# Edits to a minibinder against a phage tail tube assembly chaperone

The target is a phage tail tube assembly chaperone from Lacticaseibacillus.

Target sequence: MKIKEAKLSDREHIVKATNRVMKATLALQVMMAEIDDVEDADLTPVEQLKQQQKLIDDVMNYITDTLKLNQKEQEKLDDLEFDDTVKIANHVVMRVQGYSEDDIAKLNREESQADDKSEAEAE

Starting binder: MRRRIFVFLIQGQSGSQQQQLQQLMQQVQRALQSGNEDELEDAIRALRQFIRRLRRSGNPDDIDDKLLLFVLEMLKQMLRMQLFKIKQRKKT

Modelled complex:
């Protein structure tokens, strides 16, 4: 499949849904979906920093490895605001999971309409 | 052995937001486990509302708020993908 990320490059990245790519995609989703019992644990300040670093690194490494970013593209990724990095990760996950660009565009339009409506009503 | 991502994210929030976030995450878990269309829609709506409140009241430069927003947006996408699959199957 071909994936384009205009914030990283002008090229289309050729991505094959290999076992490696599928395992990496599922690992990212599992990491986000696992909810621990928070009442039993307190993190130290150092543990908090390590978890922050791990989360950011895992997302950026997922994008880099799946799209096979070159040096310049990695530098662009390093310079993005994190909100843009999140959008890229979400796009890549959806494409690897078999969603077409048309499916993604439809989902994004639906979410934008819902956000606009909720923003107008949240007063 | 437990994964600590949610624990570190919740500790960065105020006490009242911690309780709201715990309730939200329990609702999300129930929707993901059941796969029920109405529960998925309710969880998505709850996430959308919490995300908007966090964007309005949070500090956009606060790393804790940025990372929490990231996780919540990813969870919302996961629920939306599951709901999309359910709705497509109903069209066949």
């Amino acid at each position: 499949m071909k994936i384009k990320e205009a914030k990283l490059s002008d090229r289309e990245h050729i991505v094959k849904a290999t076992n490696r790519v599928m395992k990496a995609t599922l690992a990212l989703q599992v990491m986000m979906a696992e909810i621990d019992d928070v009442e039993d644990a307190d993190l130290t300040p150092v543990e908090q920093l390590k978890q922050q670093q791990k989360l950011i690194d895992d997302v950026m490494n997922y994008i880099t490895d799946t799209l096979k970013l070159n040096q310049k593209e990695q530098e662009k990724l390093d310079d993005l605001e994190f909100d843009d990095t999140v959008k890229i990760a979400n796009h890549v996950v959806m494409r690897v999971q078999g969603y077409s660009e048309d499916d993604i565009a439809k989902l994004n339009r639906e979410e934008s309409q819902a956000d606009d409506k909720s923003e107008a009503e949240a007063e | 052995m437990r994964r600590r991502i949610f624990v570190f994210l919740i500790q960065g929030q105020s006490g009242s937001q911690q309780q709201q976030l715990q309730q939200l995450m329990q609702q999300v878990q129930r929707a993901l486990q059941s796969g029920n269309e109405d529960e998925l829609e309710d969880a998505i709506r709850a996430l959308r509302q919490f995300i908007r409140r966090l964007r309005r009241s949070g500090n956009p430069d606060d790393i804790d708020d940025k990372l929490l927003l990231f996780v919540l947006e990813m969870l919302k996408q996961m629920l939306r993908m599951q709901l999309f699959k359910i709705k497509q199957r109903k069209k066949t």

Every structure and binding outcome described here is computed rather than measured.

## The target's loop and the helical interface

For the R4Y+E73I+K76N variant, predicted binding persists about unchanged, and the start remains the running best. Y4, in the binder's opening loop, settles against target A41, L43 and Q51 and forms a backbone hydrogen bond to D36. On binder helix 4, position 73 stays peripheral, while N76 trades a salt bridge with target E111 for a hydrogen bond. Gains and losses may cancel.

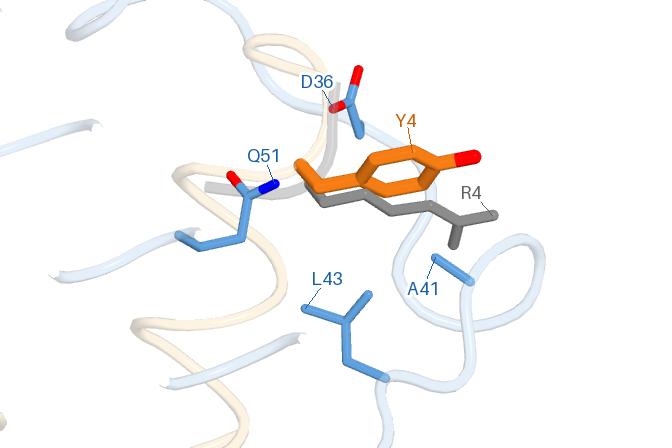
R4Y beside target D36, A41, L43 and Q51, with the old side chain gray, the new one orange and target residues blue. In every panel, a dashed line is a polar contact in that particular model; only those that persist from model to model count as bonds in the text.

What V7N+Q26R+M74F does is boost predicted binding, making this the running best. On helix 4, F74 keeps methionine's contacts with target L28 and M32 and reaches Q29 and V93, a largely nonpolar patch that plausibly suits a ring. N7, on helix 1, exchanges contact with target V38 and L43 for a hydrogen bond to D40. R26 finds no stable partner. No edit can be credited individually.

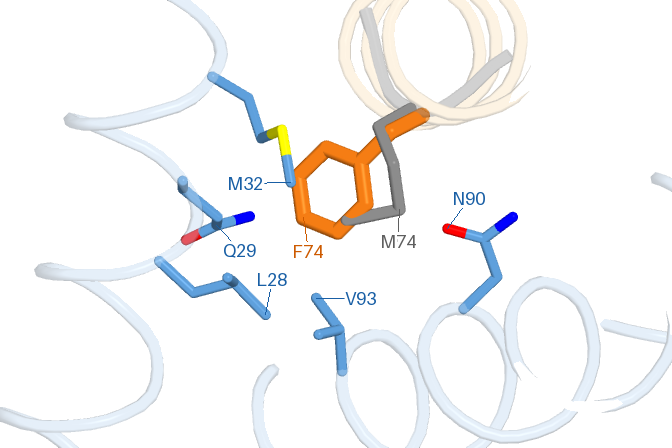
M74F with target L28, Q29, M32, N90 and V93.

Variant Q29M+R48Q+M78K has far lower predicted affinity and is dropped. It cannot be placed reliably on the target, so only the old contacts offer clues. R48, on helix 3, formed salt bridges with target E111 and D115, which glutamine cannot do. Binder Q29 touched target I35, and M78 touched target Q29. Lost charge pairing or a partly buried lysine could be responsible.

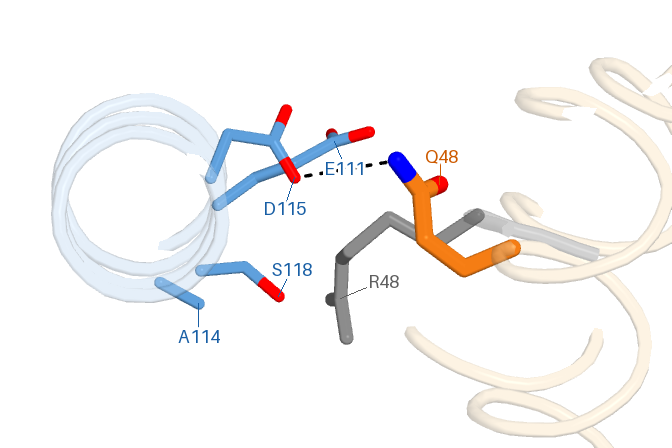
R48Q with target E111, A114, D115 and S118.

## Helix 4 and the surface around target F82

Under L67N, modelled affinity goes down, and leucine stays. L67 lies against target Q52, L55, I56 and F82, whereas asparagine retains only L55. A polar amide probably covers this hydrophobic patch poorly.

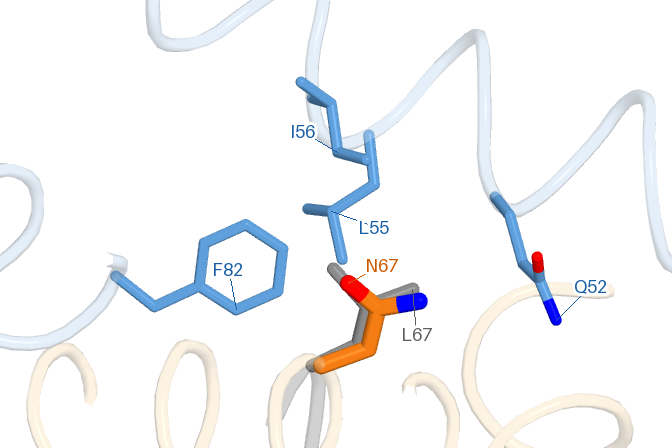
L67N with target Q52, L55, I56 and F82.

Should the binder carry F70W, its affinity is expected to hold steady, so the edit is not kept. The larger ring leaves target M32, adds L55, I56 and T85, and hydrogen-bonds to the backbone of F82. The extra bulk fits but brings no evident benefit.

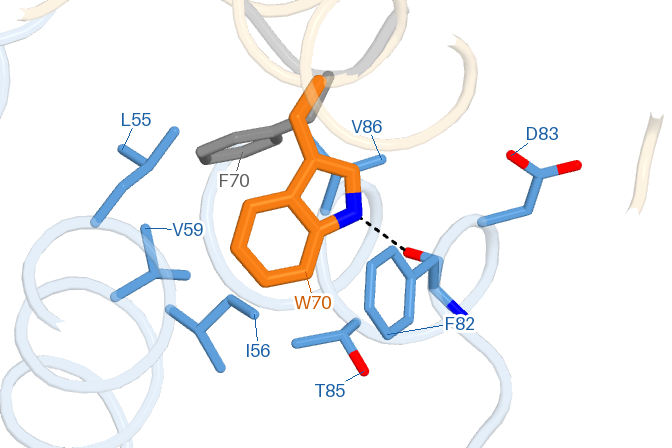
F70W with target L55, I56, V59, F82, D83, T85 and V86.

## The acidic loop and the helices beyond it

For R4S+Q18R, binding probably improves, and both edits are carried forward. S4 gives up arginine's salt bridge with target D36 but forms a backbone hydrogen bond to it and touches I35. R18, on helix 2, pairs with target D42 where glutamine had no lasting contact. Positive charge may be better placed there, although the edits are not separated.

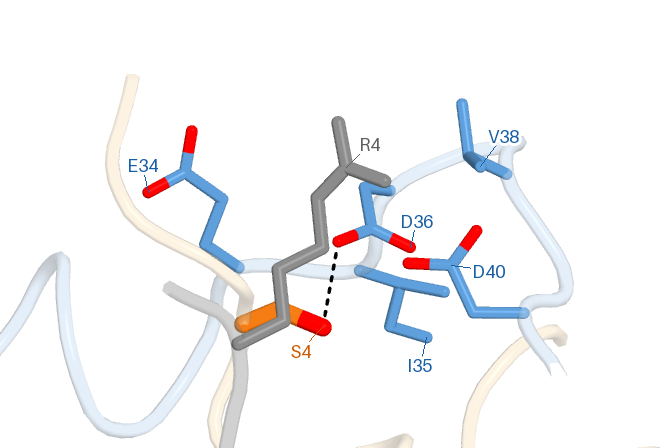
R4S with target E34, I35, D36, V38 and D40.

Q77N boosts predicted binding and joins the running best. The shorter amide on helix 4 keeps target M94 and adds N90, while binder R55 gains a salt bridge with target D83 and I63 reaches F82. Helix 4 may seat slightly differently.

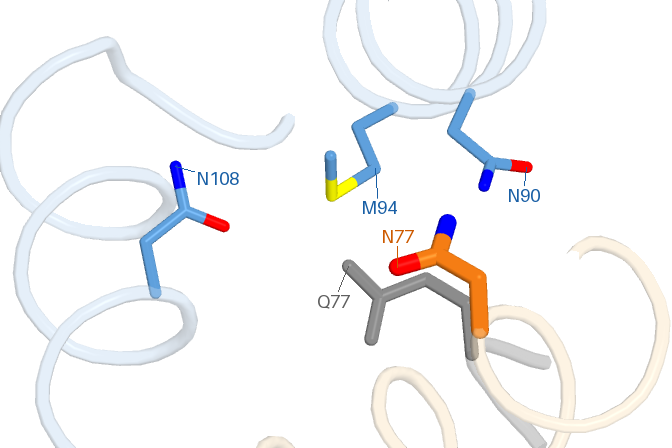
Q77N with target N90, M94 and N108.

Variant L75F+F84I has much lower computed affinity and is set aside. Both positions are on helix 4. F75 meets the same target residues as leucine, M32 and A33, while I84 keeps Y99 and L107 but loses D103. Binder I5, F6 and I63 also lose contacts. Crowding at 75 or removal of the ring at 84 may contribute, but the contacts do not clearly explain so large a fall.

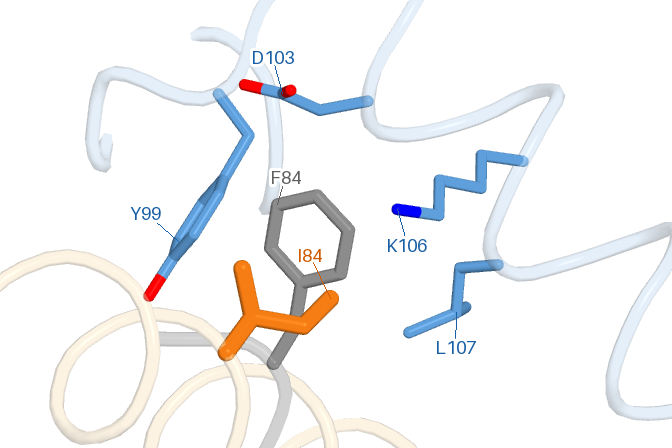
F84I with target Y99, D103, K106 and L107.

Under R52Q, predicted affinity holds steady, and the running best stands. This helix 3 residue loses its salt bridge with target E119, keeps a hydrogen bond to the D115 backbone and adds one to S118. Its charge appears dispensable.

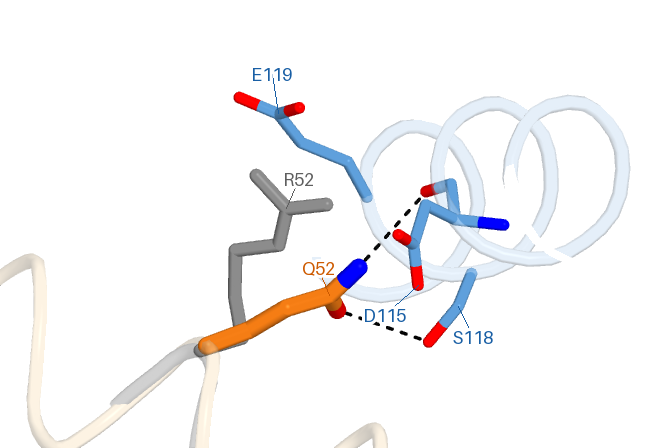
R52Q with target D115, S118 and E119.

## Helix 1 and the flanks of helix 4

With F8V, affinity is expected to stay about level, and the edit is not adopted. Phenylalanine touches target Q51, Q52 and L55; valine touches L43, Q48 and Q51. Binder I5 now reaches L55, perhaps compensating for the missing ring.

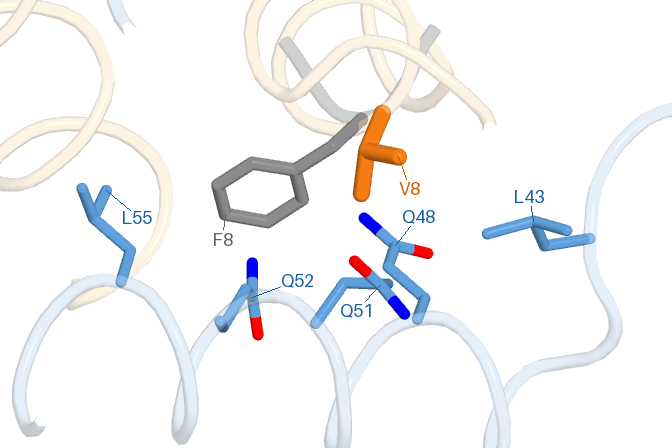
F8V with target L43, Q48, Q51, Q52 and L55.

For Q11R+L67M+K85R, binding probably deteriorates, and the design is discarded. On helix 1, Q11 rested against target D42 and L43 and hydrogen-bonded to the L43 backbone; arginine touches only D40. M67 loses target F82, as N67 did. These losses may outweigh the hydrogen bonds that R85, on helix 4, adds to target Y99 and the Q97 backbone.

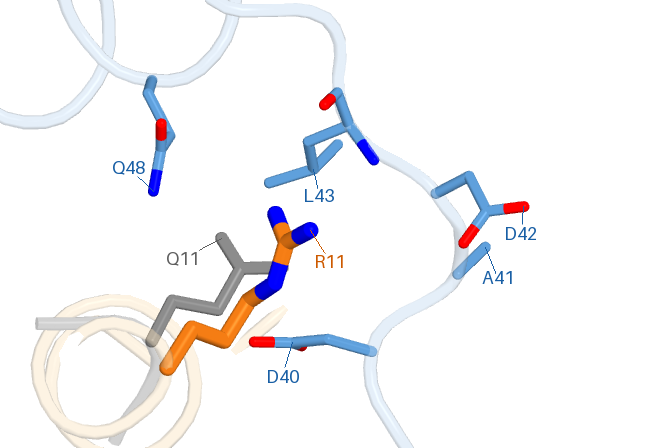
Q11R with target D40, A41, D42, L43 and Q48.

F8V+L75V+K85R raises predicted binding and becomes the running best. V8 again shifts toward target L43 and Q48, V75 keeps M32 and A33 with less bulk, and R85 hydrogen-bonds to Q97 and Y99, which lysine did not. Since F8V alone is neutral, the gain plausibly involves one or both of the other edits.

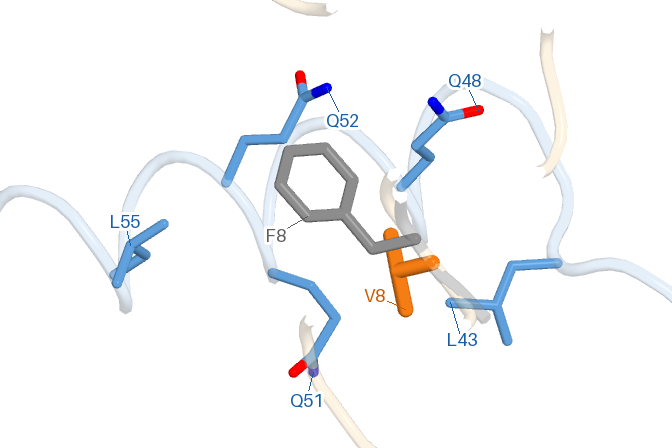
F8V with target L43, Q48, Q51, Q52 and L55.

Variant R52Q+D64A+M81A has higher modelled affinity and is carried forward. Binder Q52 keeps target S118 but leaves E119. On helix 4, A64 gives up a hydrogen bond to target Q52, and A81 loses M94 while preserving its backbone hydrogen bond to Y99. The edited residues mostly shed contacts, so these do not explain the gain.

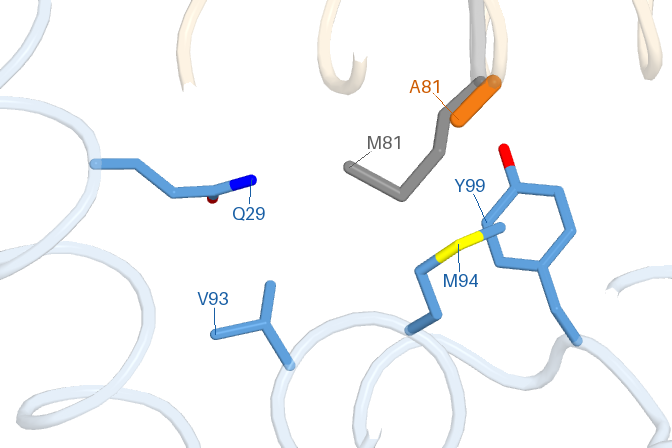
M81A with target Q29, V93, M94 and Y99.

## Target V86 and the binder's N-terminus

Under F70I, predicted affinity goes up, giving a new running best. Isoleucine releases target M32 and V59, keeps F82 and V86, and adds D83. Nearby, binder F74 moves from target V93 to V86. Given that tryptophan brings no gain, a compact side chain may let helix 4 settle more favorably.

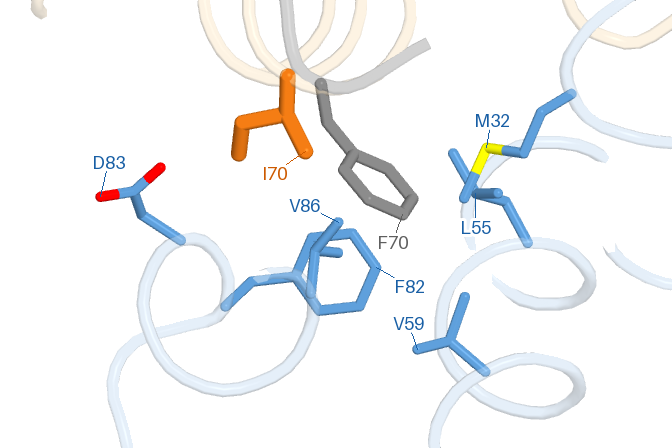
F70I with target M32, L55, V59, F82, D83 and V86.

Should the binder carry S4I+I5L+V71M, its affinity is expected to fall, so these edits are left out. I4 still touches target E34 and I35 but lacks serine's hydrogen bonds to D36. L5 keeps target M31 and L55 but loses Q51, and M71 meets M32 just as valine does. A weaker hold on the target's loop is a plausible cause, though not an isolated one.

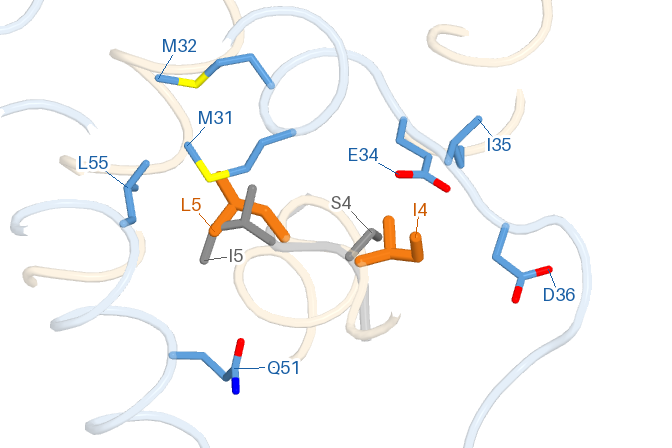
S4I and I5L with target M31, M32, E34, I35, D36, Q51 and L55.

For I70A+N77Q, predicted binding persists about unchanged, and the running best is retained. A70 keeps target F82 and V86 but loses D83. N77 by now only grazes target N90, whereas glutamine reaches N90 and M94 and hydrogen-bonds to N108. The two changes may offset each other.

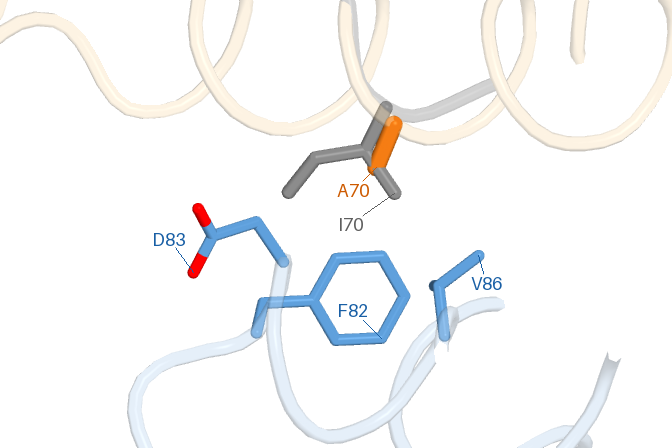
I70A with target F82, D83 and V86.

## What the predictions favor

The best design overall is the one completed by F70I. It is predicted to bind far better than the start, with a confidently modelled interface, and carries R4S+V7N+F8V+Q18R+Q26R+R52Q+D64A+F70I+M74F+L75V+Q77N+M81A+K85R.

Final binder: MRRSIFNVLIQGQSGSQRQQLQQLMRQVQRALQSGNEDELEDAIRALRQFIQRLRRSGNPDDIADKLLLIVLEFVKNMLRAQLFRIKQRKKT

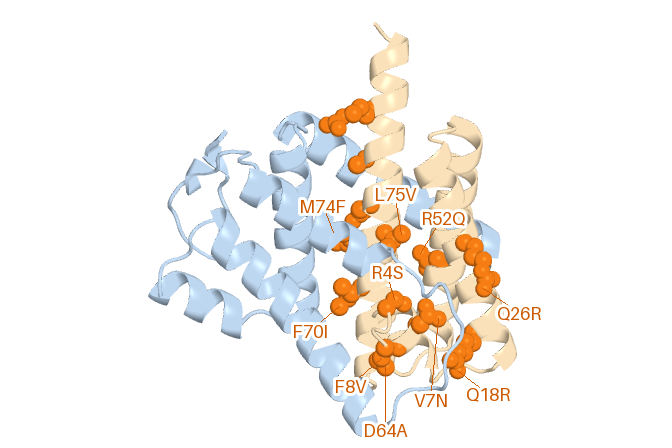
The final complex, with the target pale blue, the binder pale orange and side chains that differ from the start as orange spheres.

The predictions favor a hydrophobic face on binder helix 4: leucine at 67 against target L55 and F82, isoleucine at 70 against F82 and V86, phenylalanine at 74 against L28 and M32, and valine at 75 against M32 and A33. Farther along, F84 and R85 engage target Y99.

Around this core, the favored designs meet the target's loop with hydrogen bonds from binder S4, N7 and Q11. They place positive charge at 18, facing target D42, and at 48, 76 and 80, facing E111 or D115. Positions 8 and 52 tolerate smaller side chains.

The clearest thing to avoid is a polar residue such as asparagine at 67, and extra bulk at 70 brings no predicted gain. Removing R48 or F84, placing lysine at 78, enlarging 75, or disrupting the hydrogen bonds at 4 and 11 also looks risky, although each is seen only alongside other edits.